# Side-chain replacements in a nanobody against a PAAR domain-containing protein

Target, a PAAR domain-containing protein: MIHTDEPIMARLGDITDHGGKIVEATPDLTDEGISIALDGHLVACPRCGGKYPIIASGRRRHNGKRIAYIGDITTCGATLVRA

Starting nanobody, numbered sequentially along the chain: QVQLVESGGGLVQAGGSLRLSCAASGRTFNLRAQGWFRQAQGKEREFVATITLTSNTTYYTNSVKGRFTISRDDATNTVYLQMNSLKPEDTAIYYCAAFELYSDHENRGGPREKYWGQGTQVTVSS

Predicted structure:
């Protein structure tokens, strides 16, 4: 049995390694009822003192914007991590 | 792999200016942002400024807004930090950073790569 790592879509309320939280996501795409974050969606970062967008890596797009995934970086250098 | 080389640090009087440069080389086509971080003695490394490579949108930590300007030269893969109205609290080692859109871990779900330079010292005397 071979285990592969699958990309995990970033969702509203997911956290960062800075103790931040995703505060913006699209309402029209959900994963288990939770809105999916896209490129440019904002992360509140208490460490860096503001809101900073996600630099999304996904090749899949929704409404012209790349889908954000766990492991993606914000413009303040935070990494999206699993809650 | 990406290599980052900083230059332009030094000693400057309060109120003065410095311009930092950071040249990126190697596999730069996957980079989506470059920026500057700093670390004062006894403190954690902190975000200073970032520029996105797709739209040249800039982001600054609050304490440097209006004094620092990040800019970029696409032809040379070089990012600059113009630091004006320098204060003693700006004293730190300044690190160039680059953030990768795709990494060796893209198909394995791992974190995106962050590349760092060796740092350049900025000392602001009163």
């Amino acid at each position: 049995m071979i285990h592969t790592d699958e990309p995990i879509m970033a969702r509203l309320g997911d956290i960062t390694d800075h103790g931040g939280k995703i505060v913006e996501a699209t309402p029209d795409l959900t994963d288990e009822g939770i809105s999916i974050a896209l490129d440019g969606h904002l992360v509140a970062c208490p460490r860096c003192g503001g809101k900073y967008p996600i630099i999304a890596s996904g090749r899949r797009r929704h409404n012209g914007k790349r889908i954000a995934y766990i492991g993606d970086i914000t413009t303040c250098g935070a990494t999206l991590v699993r809650a | 792999q990406v290599q980052l080389v900083e230059s332009g640090g030094g000693l400057v009087q309060a109120g003065g200016s410095l311009r930092l440069s950071c040249a990126a080389s190697g596999r730069t086509f996957n980079l989506r942002a470059q920026g500057w971080f700093r670390q004062a003695q006894g403190k954690e490394r902190e975000f200073v400024a970032t520029i996105t490579l797709t739209s040249n949108t800039t982001y600054y930590t609050n304490s440097v807004k209006g004094r620092f300007t990040i800019s970029r030269d696409d032809a040379t893969n070089t990012v600059y930090l113009q630091m004006n109205s320098l204060k003693p609290e700006d004293t730190a080692i300044y690190y160039c950073a680059a953030f990768e859109l795709y990494s060796d871990h893209e198909n394995r779900g791992g974190p995106r790569e962050k590349y760092w330079g060796q740092g350049t010292q900025v000392t602001v005397s009163s």

None of these binders was made or assayed; all structures and binding effects are predictions.

## 1. R108L + K114R

The R108L + K114R variant was predicted to bind worse than the starting design. In the binder's CDR3, position 108 remained peripheral, and R114 reproduced the lysine's contacts with target I73, G77 and T79. Binder R112 lost its backbone hydrogen bond to target G71, but the contacts otherwise explained little of the decline.

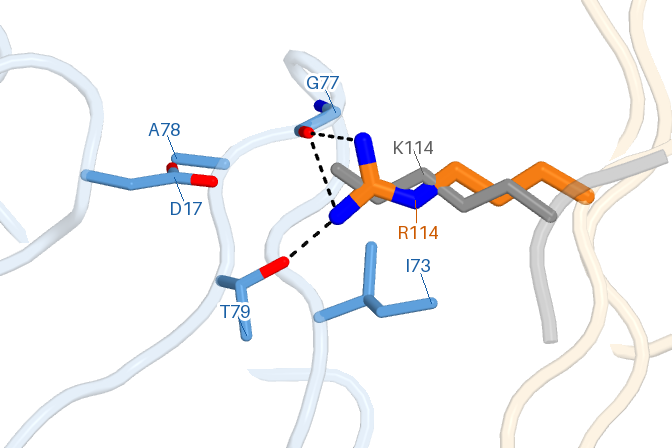
K114R near target I73, G77 and T79, with the old side chain gray, the new one orange and target residues blue. Here and below, any dashes link polar atoms that lie close in one sampled model; a bond that most other predictions lack is treated as absent in the text.

## 2. L101Y + R112T

For L101Y + R112T, the computed binding verdict was unfavorable. The larger Y101 extended its CDR3 packing from target S57 to I55, D72 and I73 and added hydrogen bonds to the target backbone. The short, neutral T112, however, gave up the arginine's salt bridge to target D72 and hydrogen bond to S57. Leaving that aspartate without a charged partner may have outweighed the gains.

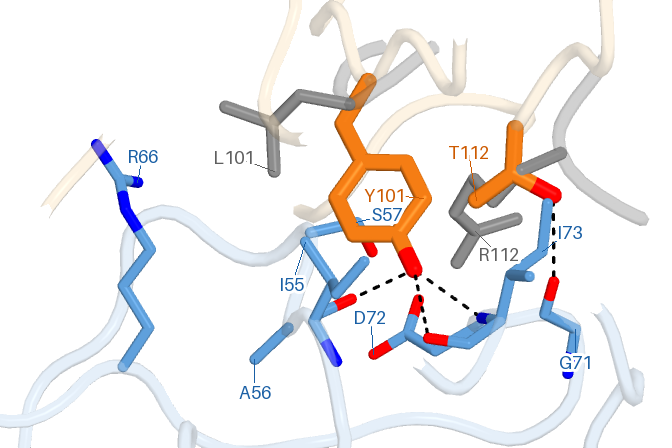
R112T and L101Y beside target I55, S57, D72 and I73.

## 3. G109W + P111N + K114T

When G109W + P111N + K114T was introduced, the modelled complex was much weaker. Binder G109 and P111 had only grazed the target, whereas K114 had rested against target I73 and hydrogen-bonded to G77 and T79. None of the new residues held a steady contact, and the pose shifted. Threonine probably lacked the lysine's reach, although removing a glycine and a proline could also have reshaped CDR3.

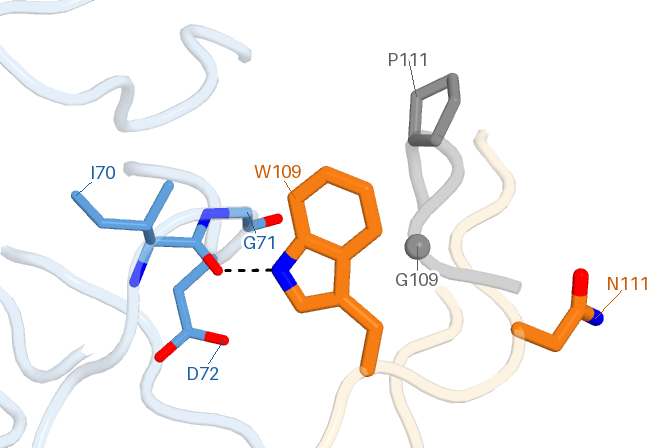
G109W and P111N near target I70, G71 and D72, with the old binder superposed on the new pose.

## 4. F99S + G109R

The F99S + G109R variant was expected to bind far worse, and no reliable pose emerged. Binder F99 had laid its ring against target I73 and G77, a nonpolar contact that a small, polar serine would struggle to supply. This was a plausible cause, though the replacement at the lightly engaged position 109 was not tested separately.

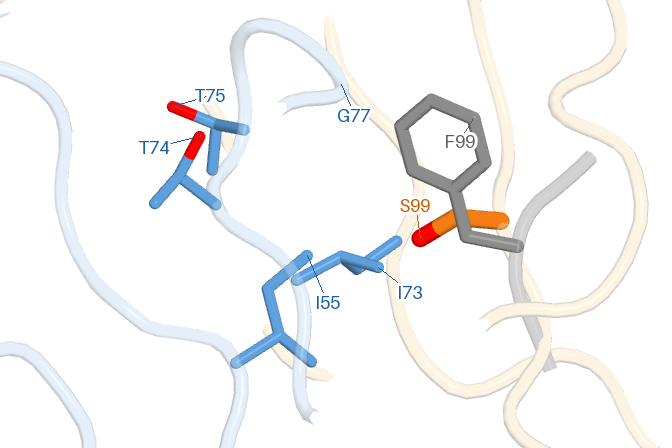
F99S with target I55, I73, T75 and G77.

## 5. T50I + P111Y

The predicted verdict on T50I + P111Y was strongly unfavorable. In CDR2, I50 contacted target I55 and T75 but lacked the hydroxyl that had bonded to the T75 backbone. Y111 turned a marginal CDR3 position into one packed against target I55, S57, D72 and I73. The pose shifted, separating binder F47 from target C48 and breaking the bond from binder N62 to target G49, so the new packing may have come at the expense of the existing fit.

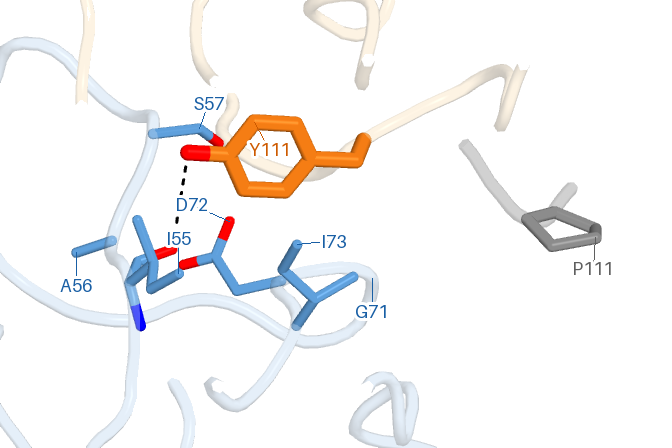
P111Y against target I55, S57, D72 and I73, with the old binder superposed on the new pose.

## 6. T50H + R112V + E113W

With T50H + R112V + E113W, the computed complex was far weaker, and the binder could not be placed with confidence. Histidine put a ring where the compact T50 had bonded to target T75, valine removed the charge facing target D72, and tryptophan added bulk at a position that had only brushed target I73. Their separate effects were unresolved.

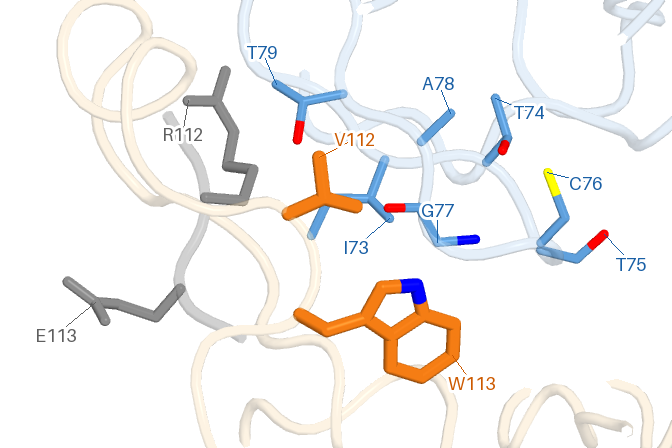
R112V and E113W near target I73 through T79, with the variant superposed on the earlier design's pose.

## 7. Y59L + R112D

The Y59L + R112D variant was predicted to bind much worse and had no dependable pose. The CDR2 tyrosine had covered target P53 and T75 with a flat ring that leucine lacks. In the earlier pose, binder D112 would also face target D72, presumably turning an attraction into a repulsion.

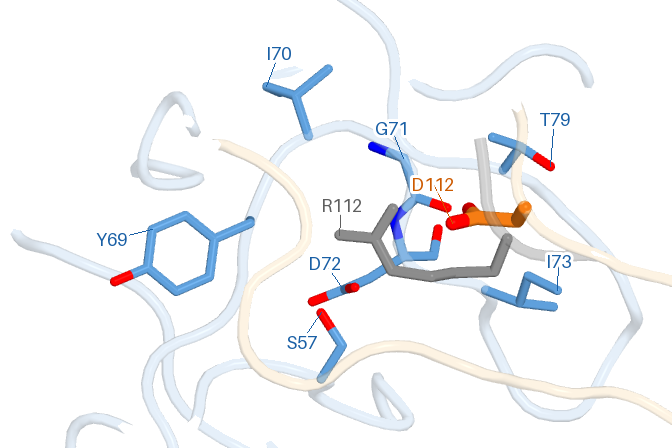
R112D near target S57, G71, D72 and I73, with the variant superposed on the earlier design's pose.

## 8. T50Q + F99I

For T50Q + F99I, the modelled verdict was markedly unfavorable. The binder adopted a different pose, in which Q50 met target I2 and H3, and I99 met target I2 and T4. Both positions had thus left the I73, T75 and G77 surface for the target's N-terminus. This suggested that polarity at 50 and hydrophobicity at 99 were not enough without suitable shapes.

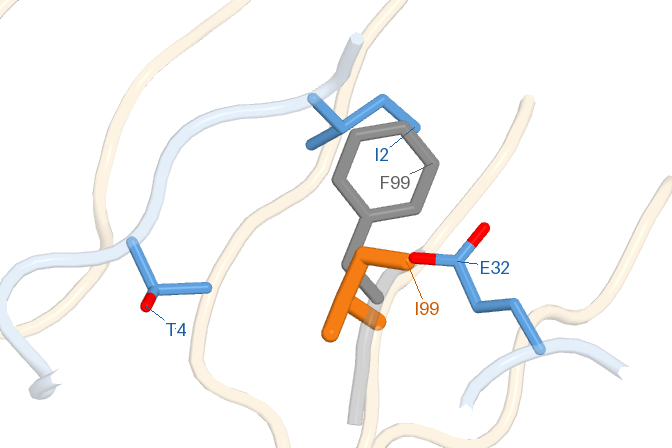
F99I near target I2, T4 and E32, with the old binder superposed on the new pose.

## 9. F99D + E106R + R112H

When F99D + E106R + R112H was introduced, the predicted complex was much weaker, with no well-defined arrangement. Aspartate replaced the ring that had lain against target I73. Binder R106 reversed a charge that had paired with target R59, and the mostly neutral H112 was a poor substitute opposite target D72. Any of these CDR3 changes could have contributed.

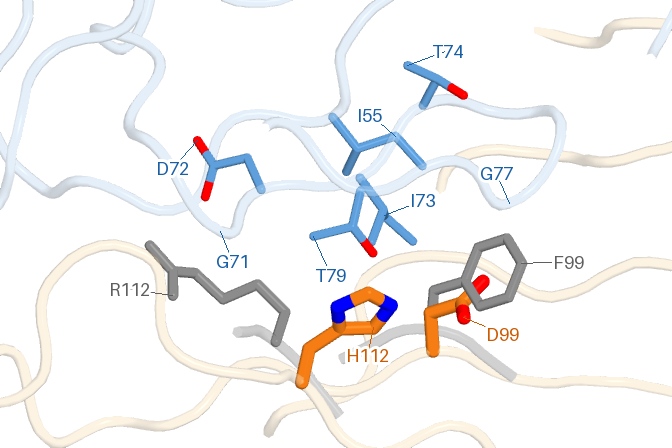
R112H and F99D with target I55, D72, I73 and G77.

## 10. Y59I + L101E + G110Y

The Y59I + L101E + G110Y variant was computed to bind far worse, and its placement was uncertain. The binder lost its aromatic cover over target P53 and T75, acquired a charge where L101 had packed against target S57, and gained a large ring where G110 had skimmed target G71. Lost packing and crowding were both plausible explanations.

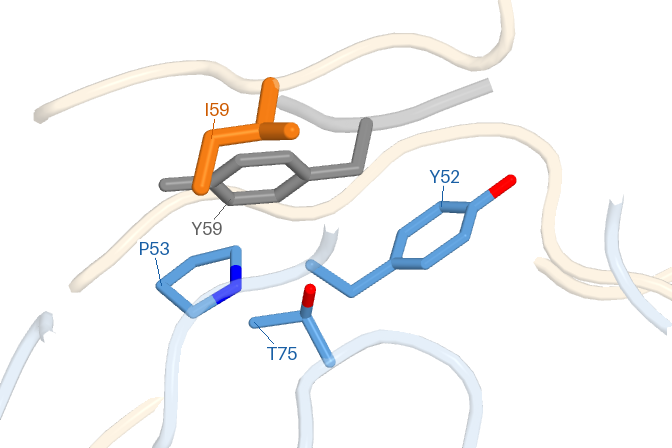
Y59I beside target Y52, P53 and T75.

## 11. T52L + G109R

The predicted verdict on T52L + G109R was favorable, and this candidate replaced the starting design as the current lead. In CDR2, T52 had scarcely reached target T75, whereas the longer, nonpolar leucine packed against both T75 and I55. In CDR3, R109 turned a glancing contact into a hydrogen bond to the target E6 backbone and packing against I8.

Both replacements engaged underused positions while keeping the established side chains, and neither could be credited alone. Because G109R was also present in candidate 4, F99S became the likelier cause of that earlier decline.

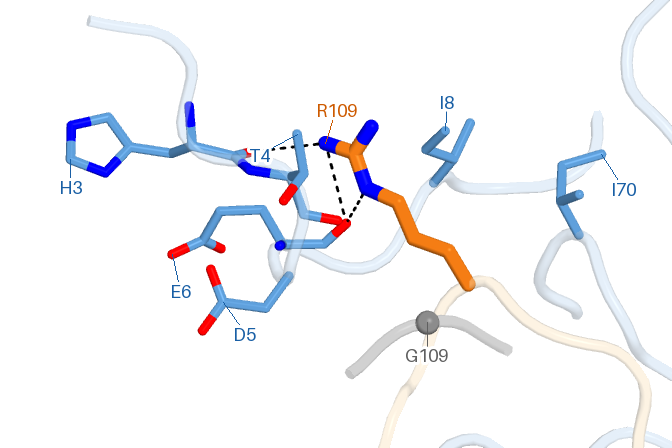
G109R near target D5, E6, I8 and I70.

## 12. T50D + Y59H

With T50D + Y59H added to the current lead, the modelled complex was far weaker and lacked a credible pose. Binder T50 had donated a hydrogen bond to the target T75 backbone, which a charged aspartate cannot readily do. Histidine offered a smaller, more polar ring where binder Y59 had spanned target Y52, P53 and T75.

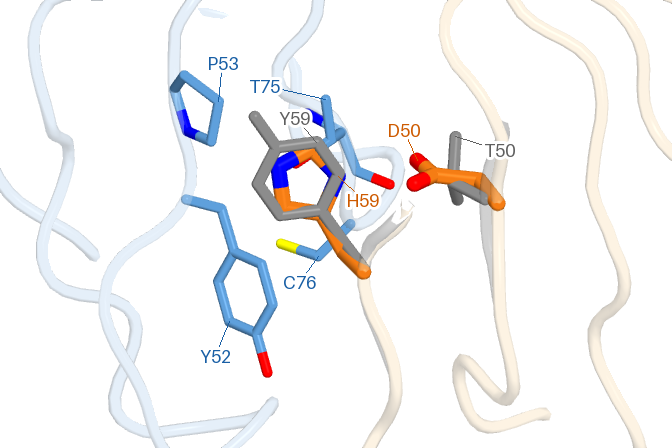
Y59H and T50D beside target Y52, P53, T75 and C76, with the variant superposed on the earlier design's pose.

## 13. F99D + R112K

The F99D + R112K variant was expected to bind much worse, and no pose could be trusted. Lysine retained the positive charge opposite target D72, though not the guanidinium group suited to bridging target S57 and I70. Burying a carboxylate against target I73 in place of binder F99 seemed the harsher change, in keeping with candidate 9, but it was not isolated.

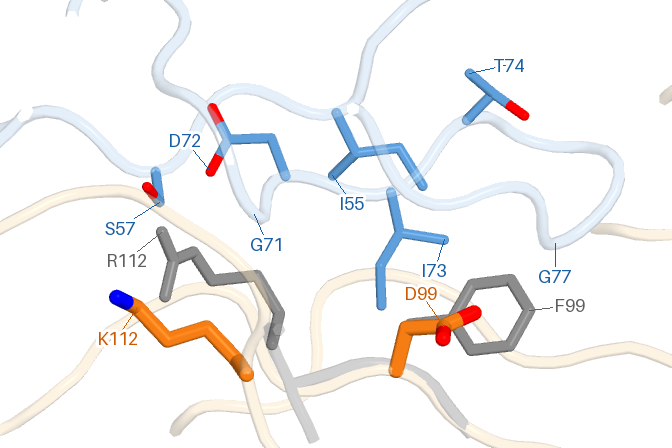
R112K and F99D near target S57, D72, I73 and G77, with the variant superposed on the earlier design's pose.

## 14. T50K + R109H

For T50K + R109H, the computed verdict was strongly unfavorable, and the binding mode was unresolved. A long, charged lysine probably fitted poorly in the space that binder T50 had occupied against target T75. The shorter H109 may also have been unable to reproduce the arginine's contacts with target E6 and I8.

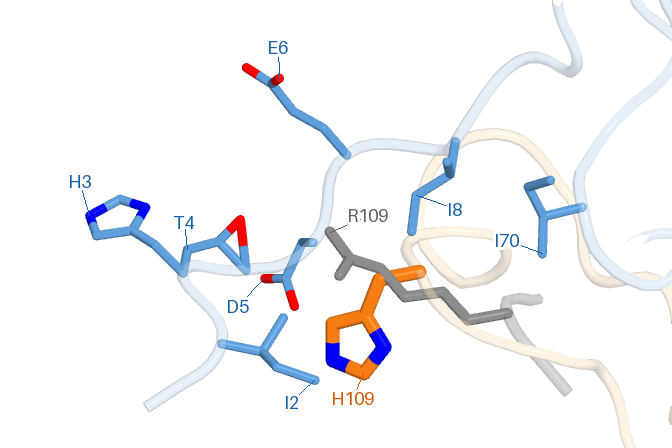
R109H near target D5, E6, I8 and I70.

## 15. L101F + D104S + R112N

When L101F + D104S + R112N was introduced, the predicted complex was much weaker. Binder F101 added packing against target I55 and I73, while S104, previously unengaged, only grazed target R59. N112 hydrogen-bonded to target G71 and D72 but gave up the salt bridge and the bonds to S57 and I70. As in candidate 2, a ring at 101 apparently did not compensate for that lost polar network.

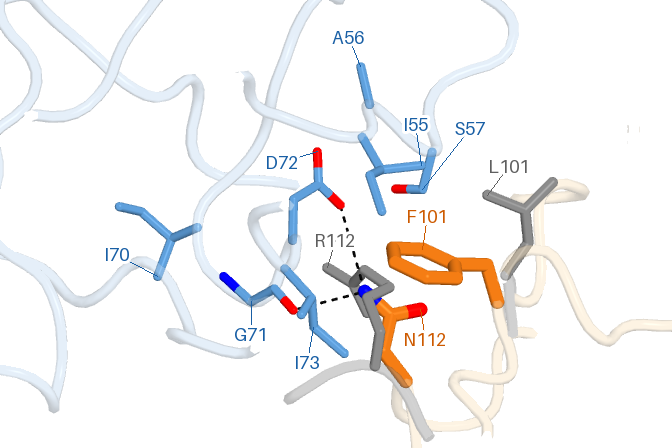
R112N and L101F among target I55, S57, G71, D72 and I73.

## 16. T50A + R109L + R112Q

The T50A + R109L + R112Q variant was predicted to bind far worse. Binder A50 still touched target T75 but could not hydrogen-bond to it, L109 lost the hold on target E6 and I8, and Q112 lay against target D72 without a salt bridge. Binder R32, F47 and L52 also lost packing, suggesting that removing these polar anchors together loosened the wider interface.

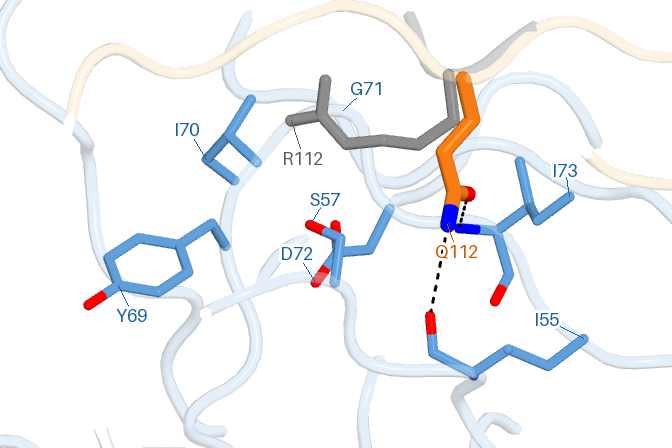
R112Q beside target S57, G71, D72 and I73.

## 17. H105P + P111R + R112I

The modelled verdict on H105P + P111R + R112I was favorable, and this candidate became the current lead. The backbone of P105 hydrogen-bonded to target R59, where histidine had made no steady contact. R111 only brushed target S57, and I112 replaced the arginine's polar network with packing against target S57 and I73.

The pose shifted, and binder R109 now formed the salt bridge to target D72 and hydrogen bonds to S57 and I70. This handover may explain why losing R112 was tolerated here. Framework residues Y60, T61 and N62 gained hydrogen bonds to target Y52 or C48, while the bonds from binder N62 to target G49 and binder K114 to target T79 were lost. Moving a proline may have reshaped CDR3, but no single replacement could be credited.

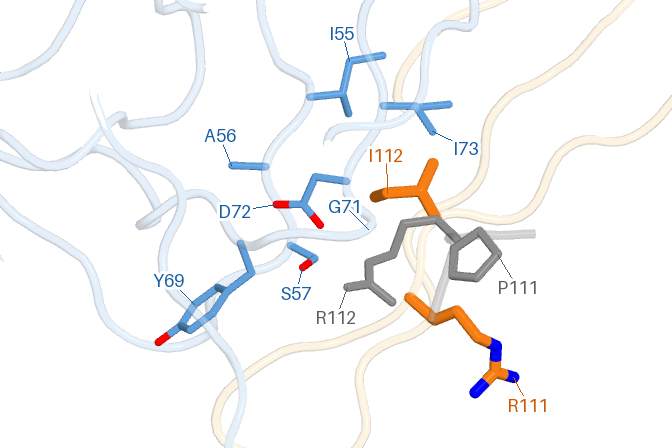
R112I and P111R near target S57, G71, D72 and I73.

## 18. S103L + D104V

With S103L + D104V, the computed complex was about as tight as that of the current lead, which was retained. Binder L103 only skirted target S57, R59 and R66. V104 gained a backbone hydrogen bond to target R59 as binder P105 lost its own, an apparently even exchange at the edge of the interface.

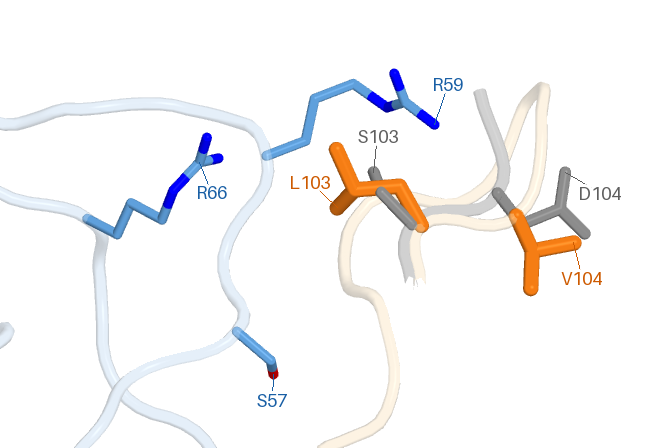
S103L and D104V near target S57, R59 and R66.

## 19. S103L + D104V + R108L

The S103L + D104V + R108L variant was predicted to bind about as well as the current lead and was not carried forward. Positions 103 and 104 remained marginal. Binder L108 lost the salt bridge to target E6 but kept the packing against P7 and the backbone bond to R59, while binder N62 switched its hydrogen bond from target C48 to G49. Comparison with candidate 18 suggested that the charge at 108 contributed little.

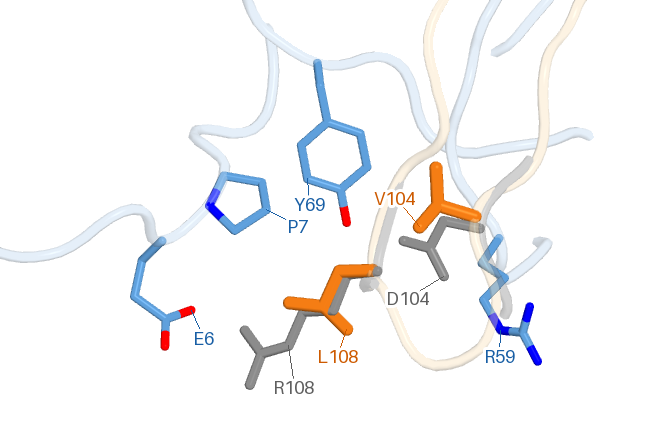
R108L and D104V near target E6, P7, R59 and Y69.

## Final design

Candidate 17 was the best overall, carrying T52L + H105P + G109R + P111R + R112I. It was predicted to bind far better than the starting nanobody, with a confidently modelled interface.

Final sequence: QVQLVESGGGLVQAGGSLRLSCAASGRTFNLRAQGWFRQAQGKEREFVATILLTSNTTYYTNSVKGRFTISRDDATNTVYLQMNSLKPEDTAIYYCAAFELYSDPENRRGRIEKYWGQGTQVTVSS

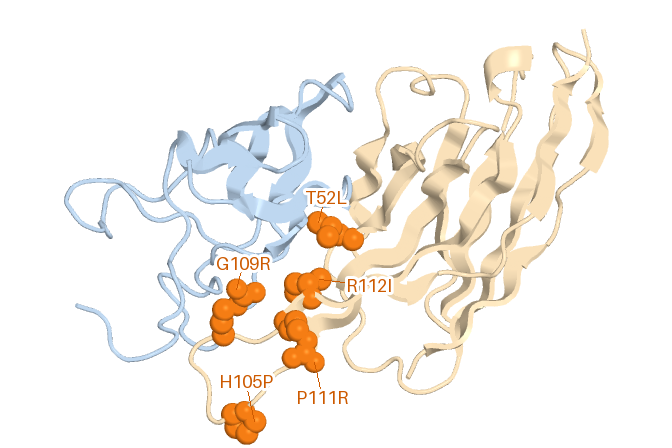
The final complex, with the target pale blue, the binder pale orange and side chains differing from the start shown as orange spheres.

## What the predictions favored against this target

The predictions favored close packing over target I55, I73 and T75, supplied by an aromatic ring at binder 99, a leucine at 52 and a small hydroxyl-bearing threonine at 50. Binder Y59 covered target Y52 and P53, and framework F37 and F47 continued the nonpolar surface around target C76. Every candidate that replaced T50, Y59 or F99 had much weaker predicted binding, although each also carried other replacements.

Every lead also presented an arginine to target D72 and S57, first from binder position 112 and later from 109. An isoleucine at 112 was accommodated when R109 took over that role. The long K114 side chain against target I73 and G77 was kept throughout, and backbone hydrogen bonds from CDR3 and the framework lined the final interface.

The patterns to avoid were bulk or charge at binder 50, loss of the large rings at 59 and 99, and leaving target D72 without a positive partner. Added hydrophobicity at 103, 104 and 108 brought no predicted benefit.